Antibody mutations against a Thermoproteaceae polymerase nucleotidyl transferase domain-containing protein

Target sequence: MDKWIEIAKAREGEIRARVKQYITERCPSADVVLFGSRARGDYHALSDWDLAIITPAGKYAVVHEEFGQAVYLPLSALNDILTSSMLILDIAHDGVLLCGKGDYWHILLKKVKEYVSEKGLIRTREGWYPAAAEQAL

Starting antibody Fv: VH: EVKLEESGGGLVQPGGSMKLSCVASRFFFKFREFNWVRQSPEKGLEWVAQINPESYNYATHYAESVKGRFTISRDDSKSSVYLQMNNLRAEDTGIYYCTGSNFDNWGQGTLVTVSA VL: DIVMTQAAPSVPVTPGESVSISCRSSKSLLKFDLFNELYWFLQRPGQSPQLLIYRADNRFSGVPDRFSGSGSGTAFTLRISRVEAEDVGVYYCMQNLEVPRTFGAGTKLELK

A model of the two together, with the target as the first chain:
Amino acid sequence: MDKWIEIAKAREGEIRARVKQYITERCPSADVVLFGSRARGDYHALSDWDLAIITPAGKYAVVHEEFGQAVYLPLSALNDILTSSMLILDIAHDGVLLCGKGDYWHILLKKVKEYVSEKGLIRTREGWYPAAAEQAL
Amino acid sequence: EVKLEESGGGLVQPGGSMKLSCVASRFFFKFREFNWVRQSPEKGLEWVAQINPESYNYATHYAESVKGRFTISRDDSKSSVYLQMNNLRAEDTGIYYCTGSNFDNWGQGTLVTVSA
Amino acid sequence: DIVMTQAAPSVPVTPGESVSISCRSSKSLLKFDLFNELYWFLQRPGQSPQLLIYRADNRFSGVPDRFSGSGSGTAFTLRISRVEAEDVGVYYCMQNLEVPRTFGAGTKLELK
């Protein structure tokens, strides 16, 4: 019993060290945002670390790491991402900036706010839906 | 790169009012949070108020010592932050600094003296 | 409110020496189990404060490498190697974990 507790604590510490290094390496060129259960505060010790890496340019990608996921969000592709994925809406809703100057993060937040307003979206447990469509149900 | 300049300080009687201004370089002003921090010999550095950018609905926060008397505001079109100070007290005397996100840029400060 | 304590009000130093300045917080400054929200500032005579170290151990842009920060949780240290005359001033620590942001009382670095 004590041996398994010690192994689990060591593993958790290794993952935290990797996450911190992953974030720190990217801070100079990106805004790094925590999202998901850890950003919401509804997590446990083994929950994923979900990171958004926001840059001015590049390619949209979802990269699976040992610690969880890293979502690469170039501002140059943001309009396309908004039309095809609800993930960015959740990132904007739950996200907490971990490092970077914050300019890219705040540009993203503004764009998402405008999109949500334009489409009349509300957040439900099942996702983002137009308020008018929900009323019709 | 960002340069901040405070103004509007001076001598005021207790119970009086004063409005401070802080003008920033135009680079990324509208995406940044801003803070007022004051300094006195007796209390040292004391955080006073904070205003968030539009992306956080311009949310404001205040030190308990100034809550209800001071109002922080901003005008993104003028790259300016303001501090409206009402019902001033002797303990509000000090140098008032405007500073940006994560306290990485500071203005030169403006002196506020509250004395009868 | 988080209380920030700098136990030494002043530290005398000879140019070329190395010195350490301590800061303690009444509560852990560790955020998300990843980052310590502890900041160090220098205020030179007649000037406004300037940021030296953010998040305990990261040098701010343009800060000489003779400045370094360390510590975690509630205990933090600023180290200045090979002190120069331009390093004279008051050093403040600040917590950026929660509102209200709070500062230490400062530690004055004085030449002998």

The site on this protein has two parts. The heavy chain meets a helix bearing target Asp103, His106, Ile107, Lys110 and Lys113, while the light chain covers a largely hydrophobic patch around target Val19, Ile23, Trp49 and Leu98. All structures and outcomes here come from computation, not measurement. Numbering runs sequentially along each chain, without an antibody numbering scheme.

1. Problem: Heavy-chain Phe31 rests against target Asp103, His106 and Ile107. Heavy-chain Tyr56 contacts target Trp105, His106 and Leu109, and heavy-chain Asn102 has no stable partner. How does heavy-chain Phe31Tyr/Tyr56Leu/Asn102His compare with the start? Solution: Predicted binding is improved, making this the current lead. Heavy-chain Tyr31 keeps target His106 and Ile107, and heavy-chain Leu56 only His106. The new histidine lies against target Lys101 and hydrogen-bonds to its backbone, a plausible gain, although no mutation is isolated.

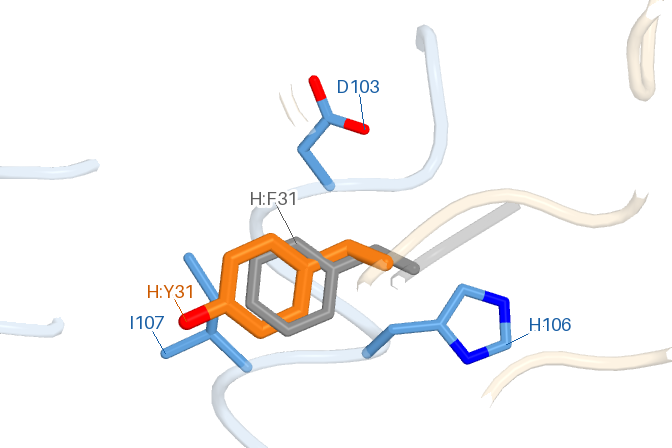
Heavy-chain Phe31Tyr, old side chain gray and new orange, with target Asp103, His106 and Ile107 in blue. Dashes in these pictures mark polar contacts in a single prediction; the discussion ignores those that don't recur across predictions.

2. Problem: Heavy-chain Tyr31 and Leu56 share target His106, and light-chain Phe35 touches target Lys20 and Ile23. What follows from heavy-chain Tyr31His/Leu56Phe with light-chain Phe35Tyr? Solution: Predicted binding is greatly reduced. The antibody cannot be placed reliably, so contacts offer no explanation.

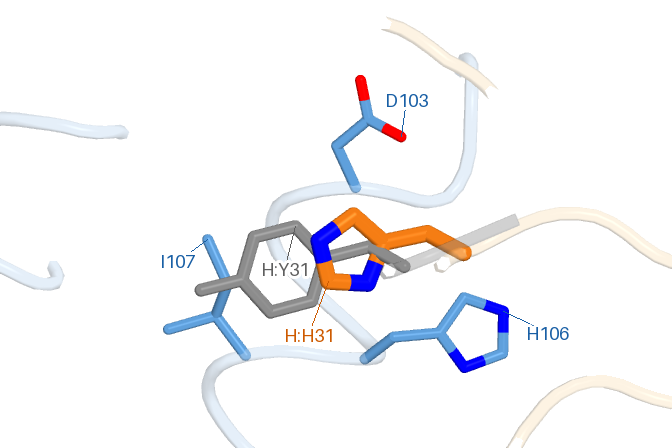
Heavy-chain Tyr31His beside target Asp103, His106 and Ile107.

3. Problem: Heavy-chain Pro53 meets target His106, heavy-chain Asp104 currently lacks a steady contact, and light-chain Phe32 covers target Leu34, Val96 and Leu98. How does heavy-chain Pro53Leu/Asp104Ile with light-chain Phe32Trp fare? Solution: There is a large reduction in predicted binding, and no dependable pose. Losing proline's rigidity or enlarging the ring could contribute.

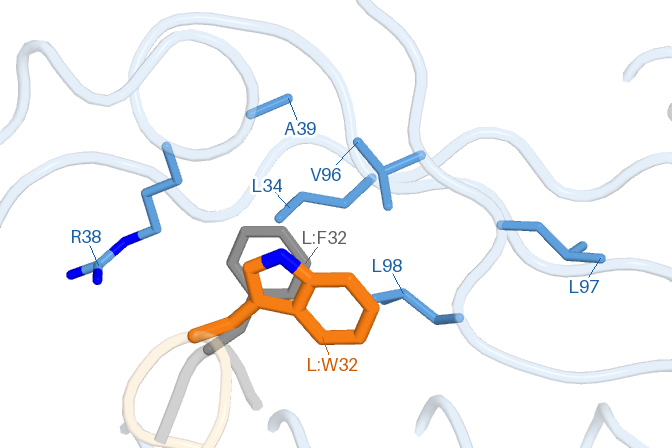
Light-chain Phe32Trp near target Leu34, Val96 and Leu98.

4. Problem: Heavy-chain Ser55 hydrogen-bonds to target His106 and touches target Lys110. With the other two positions making the contacts just described, what does heavy-chain Pro53Leu/Ser55Asn plus light-chain Phe32Tyr do? Solution: It sharply reduces predicted binding, leaving the pose uncertain. Asparagine may fit poorly where serine hugs the helix, but the three effects cannot be separated.

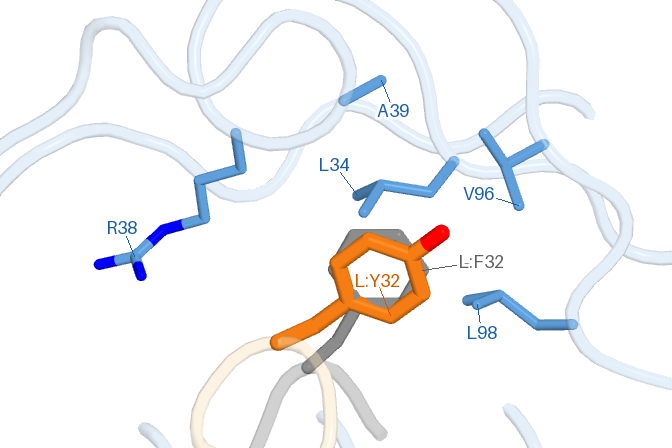
Light-chain Phe32Tyr near target Leu34, Val96 and Leu98.

5. Problem: Heavy-chain Asn57 hydrogen-bonds to target Lys113, heavy-chain His102 holds target Lys101, and light-chain Lys31 grazes target Val96 and Leu97. What results from heavy-chain Asn57Glu/His102Trp with light-chain Lys31Asp? Solution: Predicted binding is reduced. The glutamate forms a salt bridge with target Lys113, the tryptophan shifts to target Leu97 and the Gly100 backbone, and the aspartate finds no lasting partner. Light-chain Asp57 pairs with target Lys20, while light-chain Leu34 loses target Arg16 and Lys20. The losses may outweigh both new salt bridges.

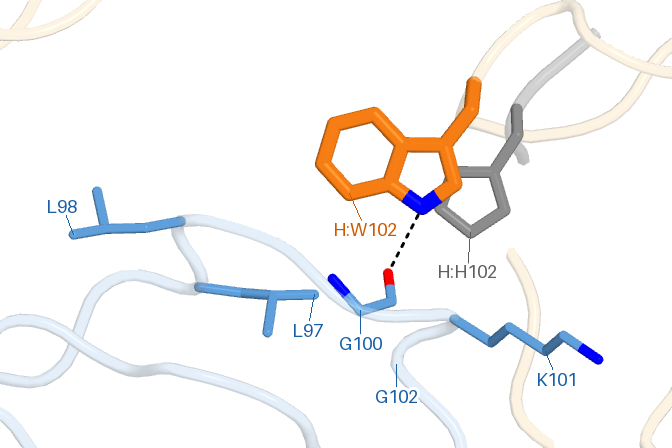
Heavy-chain His102Trp with target Leu97, Gly100 and Lys101.

6. Problem: Light-chain Phe35 lies against target Lys20 and Ile23. What does light-chain Phe35Tyr do alone? Solution: The added hydroxyl reduces predicted binding. The ring trades target Ile23 for Leu98, light-chain Leu34 releases target Lys20, and heavy-chain His102 loses its packing against target Lys101. A polar tip seems to suit this hydrophobic spot poorly.

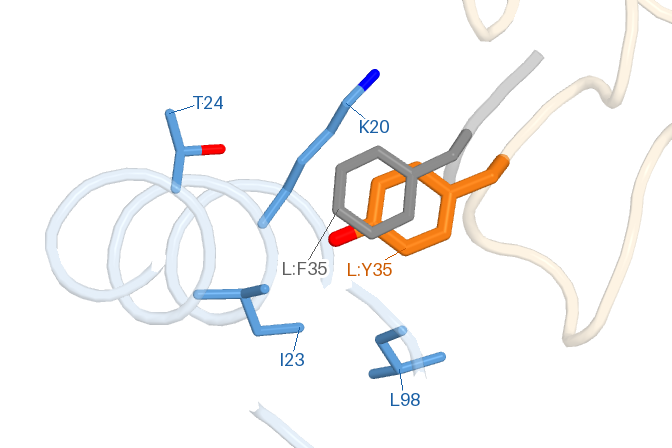
Light-chain Phe35Tyr among target Lys20, Ile23, Thr24 and Leu98.

7. Problem: Heavy-chain Phe28 touches target Asp103, heavy-chain Lys30 sits near target Lys110, and heavy-chain Asn57 hydrogen-bonds to target Lys113. How does heavy-chain Phe28Tyr/Lys30Glu/Asn57Asp compare? Solution: With improved predicted binding, it becomes the current lead. The tyrosine keeps target Asp103, the glutamate has no steady contact, and the new aspartate forms a salt bridge with target Lys113. Heavy-chain Asp104 also pairs with target Lys101. Better charge matching with these lysines probably helps, though credit belongs to the group.

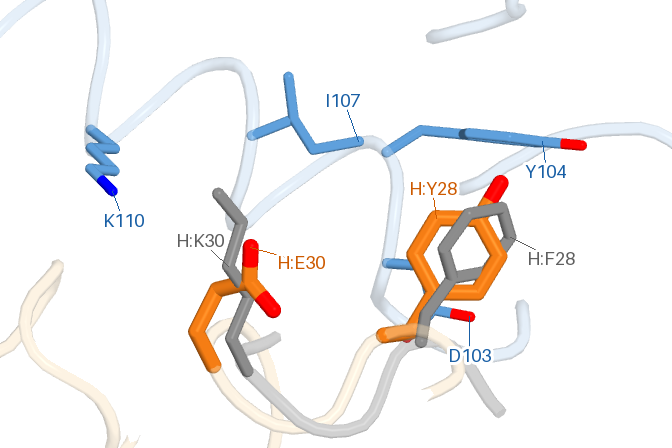
Heavy-chain Phe28Tyr/Lys30Glu with target Asp103, Tyr104, Ile107 and Lys110.

8. Problem: Light-chain Asp33 only brushes target Arg16. What is the effect of light-chain Asp33Trp? Solution: Predicted binding is reduced. The tryptophan lies against target Tyr43 and Trp49 and hydrogen-bonds to the former, so the contacts do not explain the decline.

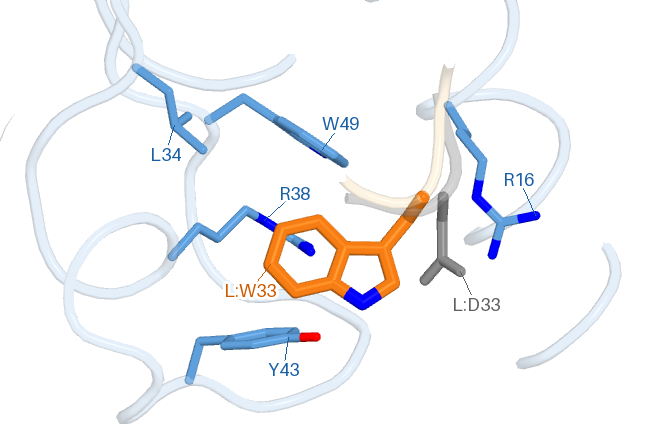
Light-chain Asp33Trp beside target Arg16, Tyr43 and Trp49.

9. Problem: Heavy-chain Tyr28 meets target Asp103, and heavy-chain Ser55 meets target His106, Leu109 and Lys110. Light-chain Leu34 nestles among target Arg16, Val19, Lys20 and Trp49. What happens with heavy-chain Tyr28Phe/Ser55Asp and light-chain Leu34Ser? Solution: Predicted binding is greatly reduced, with no trustworthy pose. Earlier leads tolerate heavy-chain Phe28, so suspicion falls on the charge replacing serine or the loss of leucine's hydrophobic bulk.

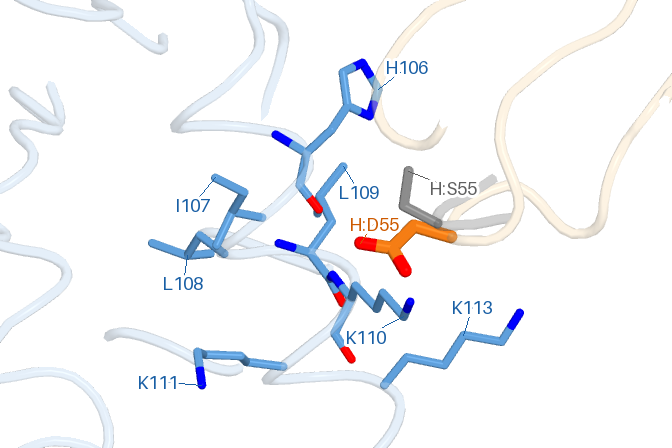
Heavy-chain Ser55Asp, overlaid on the current lead's pose, with target His106, Leu109 and Lys110.

10. Problem: Heavy-chain Tyr28 and Pro53 touch target Asp103 and His106 respectively, and light-chain Asp33 skims target Arg16. How does heavy-chain Tyr28Ala/Pro53Leu with light-chain Asp33Tyr fare? Solution: Predicted binding is steeply reduced and the pose is unresolved. All three variants with heavy-chain Pro53Leu behave this way, suggesting that proline shapes its loop, though each carries other mutations.

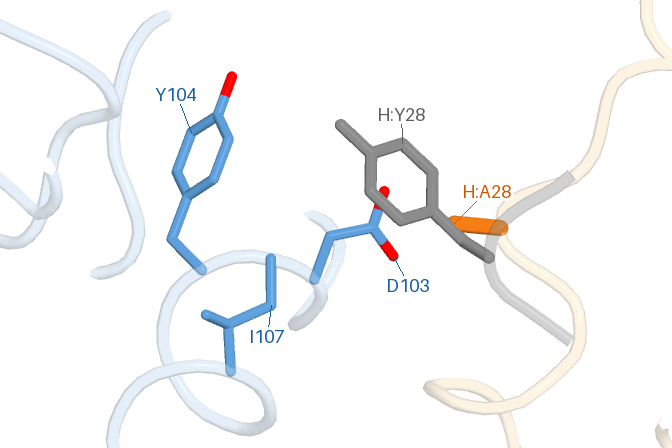
Heavy-chain Tyr28Ala near target Asp103, Tyr104 and Ile107.

11. Problem: Heavy-chain Asp57 forms a salt bridge with target Lys113. What does heavy-chain Asp57Glu change? Solution: It reduces predicted binding. That bridge survives, but heavy-chain Ser55 loses target Lys110 and heavy-chain Asp104 loses target Lys101. The extra methylene may nudge the heavy chain out of position.

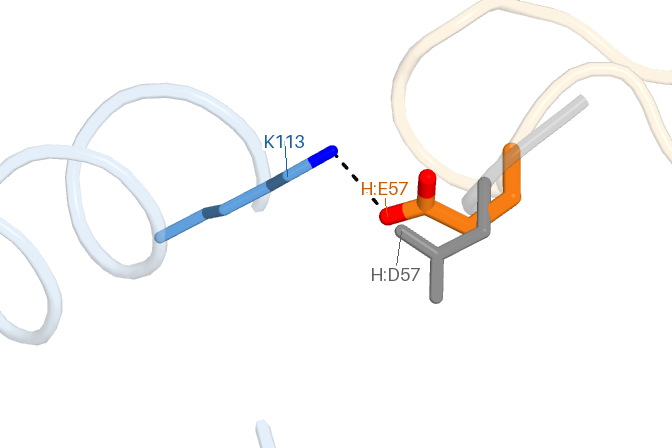
Heavy-chain Asp57Glu with target Lys113.

12. Problem: Light-chain Phe32 covers target Leu34, Val96 and Leu98. What follows from light-chain Phe32Ala? Solution: Predicted binding is improved, and this variant becomes the current lead. Alanine makes only glancing contacts, and heavy-chain Asp104 loses its salt bridge. However, light-chain Lys31 now hydrogen-bonds to the target Leu97 backbone, and light-chain Asp33 to target Tyr43. Removing the ring probably lets these neighbors settle against the target.

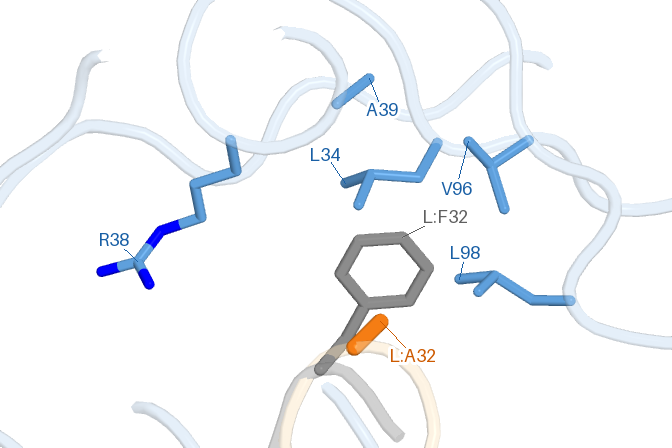
Light-chain Phe32Ala near target Leu34, Val96 and Leu98.

13. Problem: Light-chain Glu98, in CDR-L3, has no consistent target contact. What does light-chain Glu98Gln do? Solution: Predicted binding is essentially unchanged, and the current lead stays. Glutamine finds no partner either, so this charge appears unimportant.

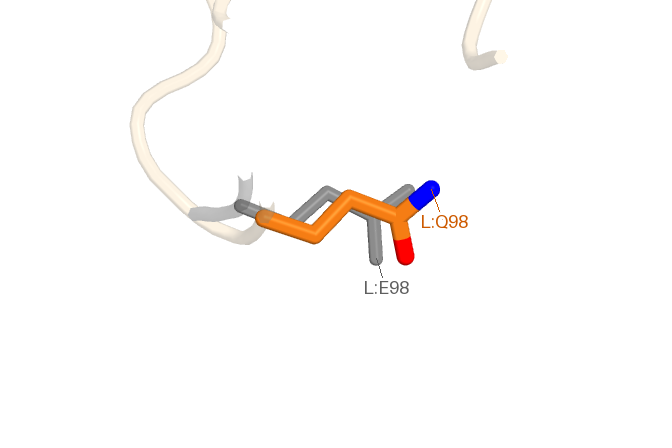
Light-chain Glu98Gln, with no target residue near enough to draw.

14. Problem: Heavy-chain Glu33, in CDR-H1, lacks a stable target partner. How does heavy-chain Glu33Ala compare? Solution: It leaves predicted binding about the same and is not carried forward. Alanine also makes no lasting contact, suggesting a position outside the working interface.

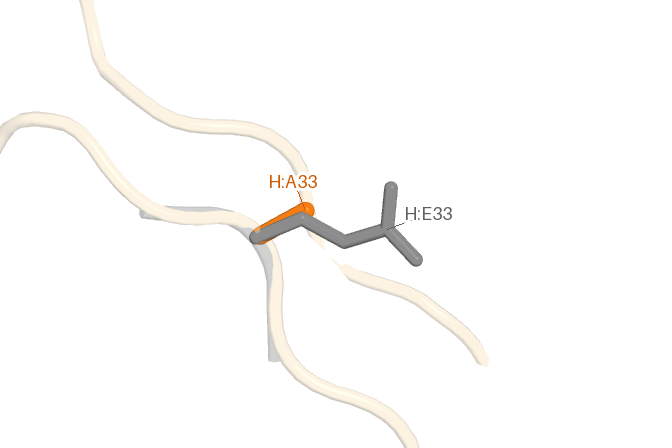
Heavy-chain Glu33Ala, with no target residue near enough to draw.

The best design overall is variant 12, with predicted binding greatly improved over the start. It carries heavy-chain Phe28Tyr/Lys30Glu/Phe31Tyr/Tyr56Leu/Asn57Asp/Asn102His and light-chain Phe32Ala.

Final sequence: VH: EVKLEESGGGLVQPGGSMKLSCVASRFYFEYREFNWVRQSPEKGLEWVAQINPESLDYATHYAESVKGRFTISRDDSKSSVYLQMNNLRAEDTGIYYCTGSHFDNWGQGTLVTVSA VL: DIVMTQAAPSVPVTPGESVSISCRSSKSLLKADLFNELYWFLQRPGQSPQLLIYRADNRFSGVPDRFSGSGSGTAFTLRISRVEAEDVGVYYCMQNLEVPRTFGAGTKLELK

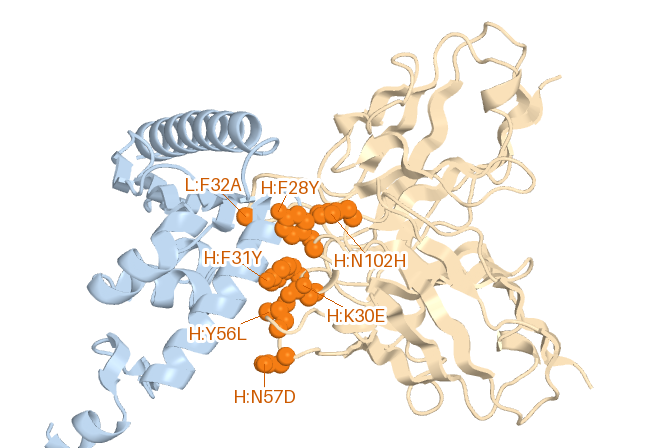
The final complex, target pale blue and binder pale orange, with side chains that differ from the start as orange spheres.

On the heavy chain, the predictions favor charges that complement the target helix. In the final model, heavy-chain Glu30 and Glu54 pair with target Lys110, heavy-chain Asp57 with target Lys113, and heavy-chain Arg32 with target Asp103. Aromatic rings at heavy-chain 28 and 31 cover target Ile107, while heavy-chain Pro53, Ser55 and Leu56 surround target His106. Heavy-chain His102 reaches the target Lys101 backbone.

On the light chain, they favor hydrophobic Leu34 and Phe35 against the patch around target Val19 and Ile23. They also favor a small residue at light-chain 32, flanked by the hydrogen-bonding Lys31 and Asp33.

The predictions argue against tyrosine at light-chain 35, tryptophan at light-chain 33 and the longer acid at heavy-chain 57. Replacing heavy-chain Pro53, heavy-chain Ser55 or light-chain Leu34 also looks risky, although that evidence comes only from combined mutations.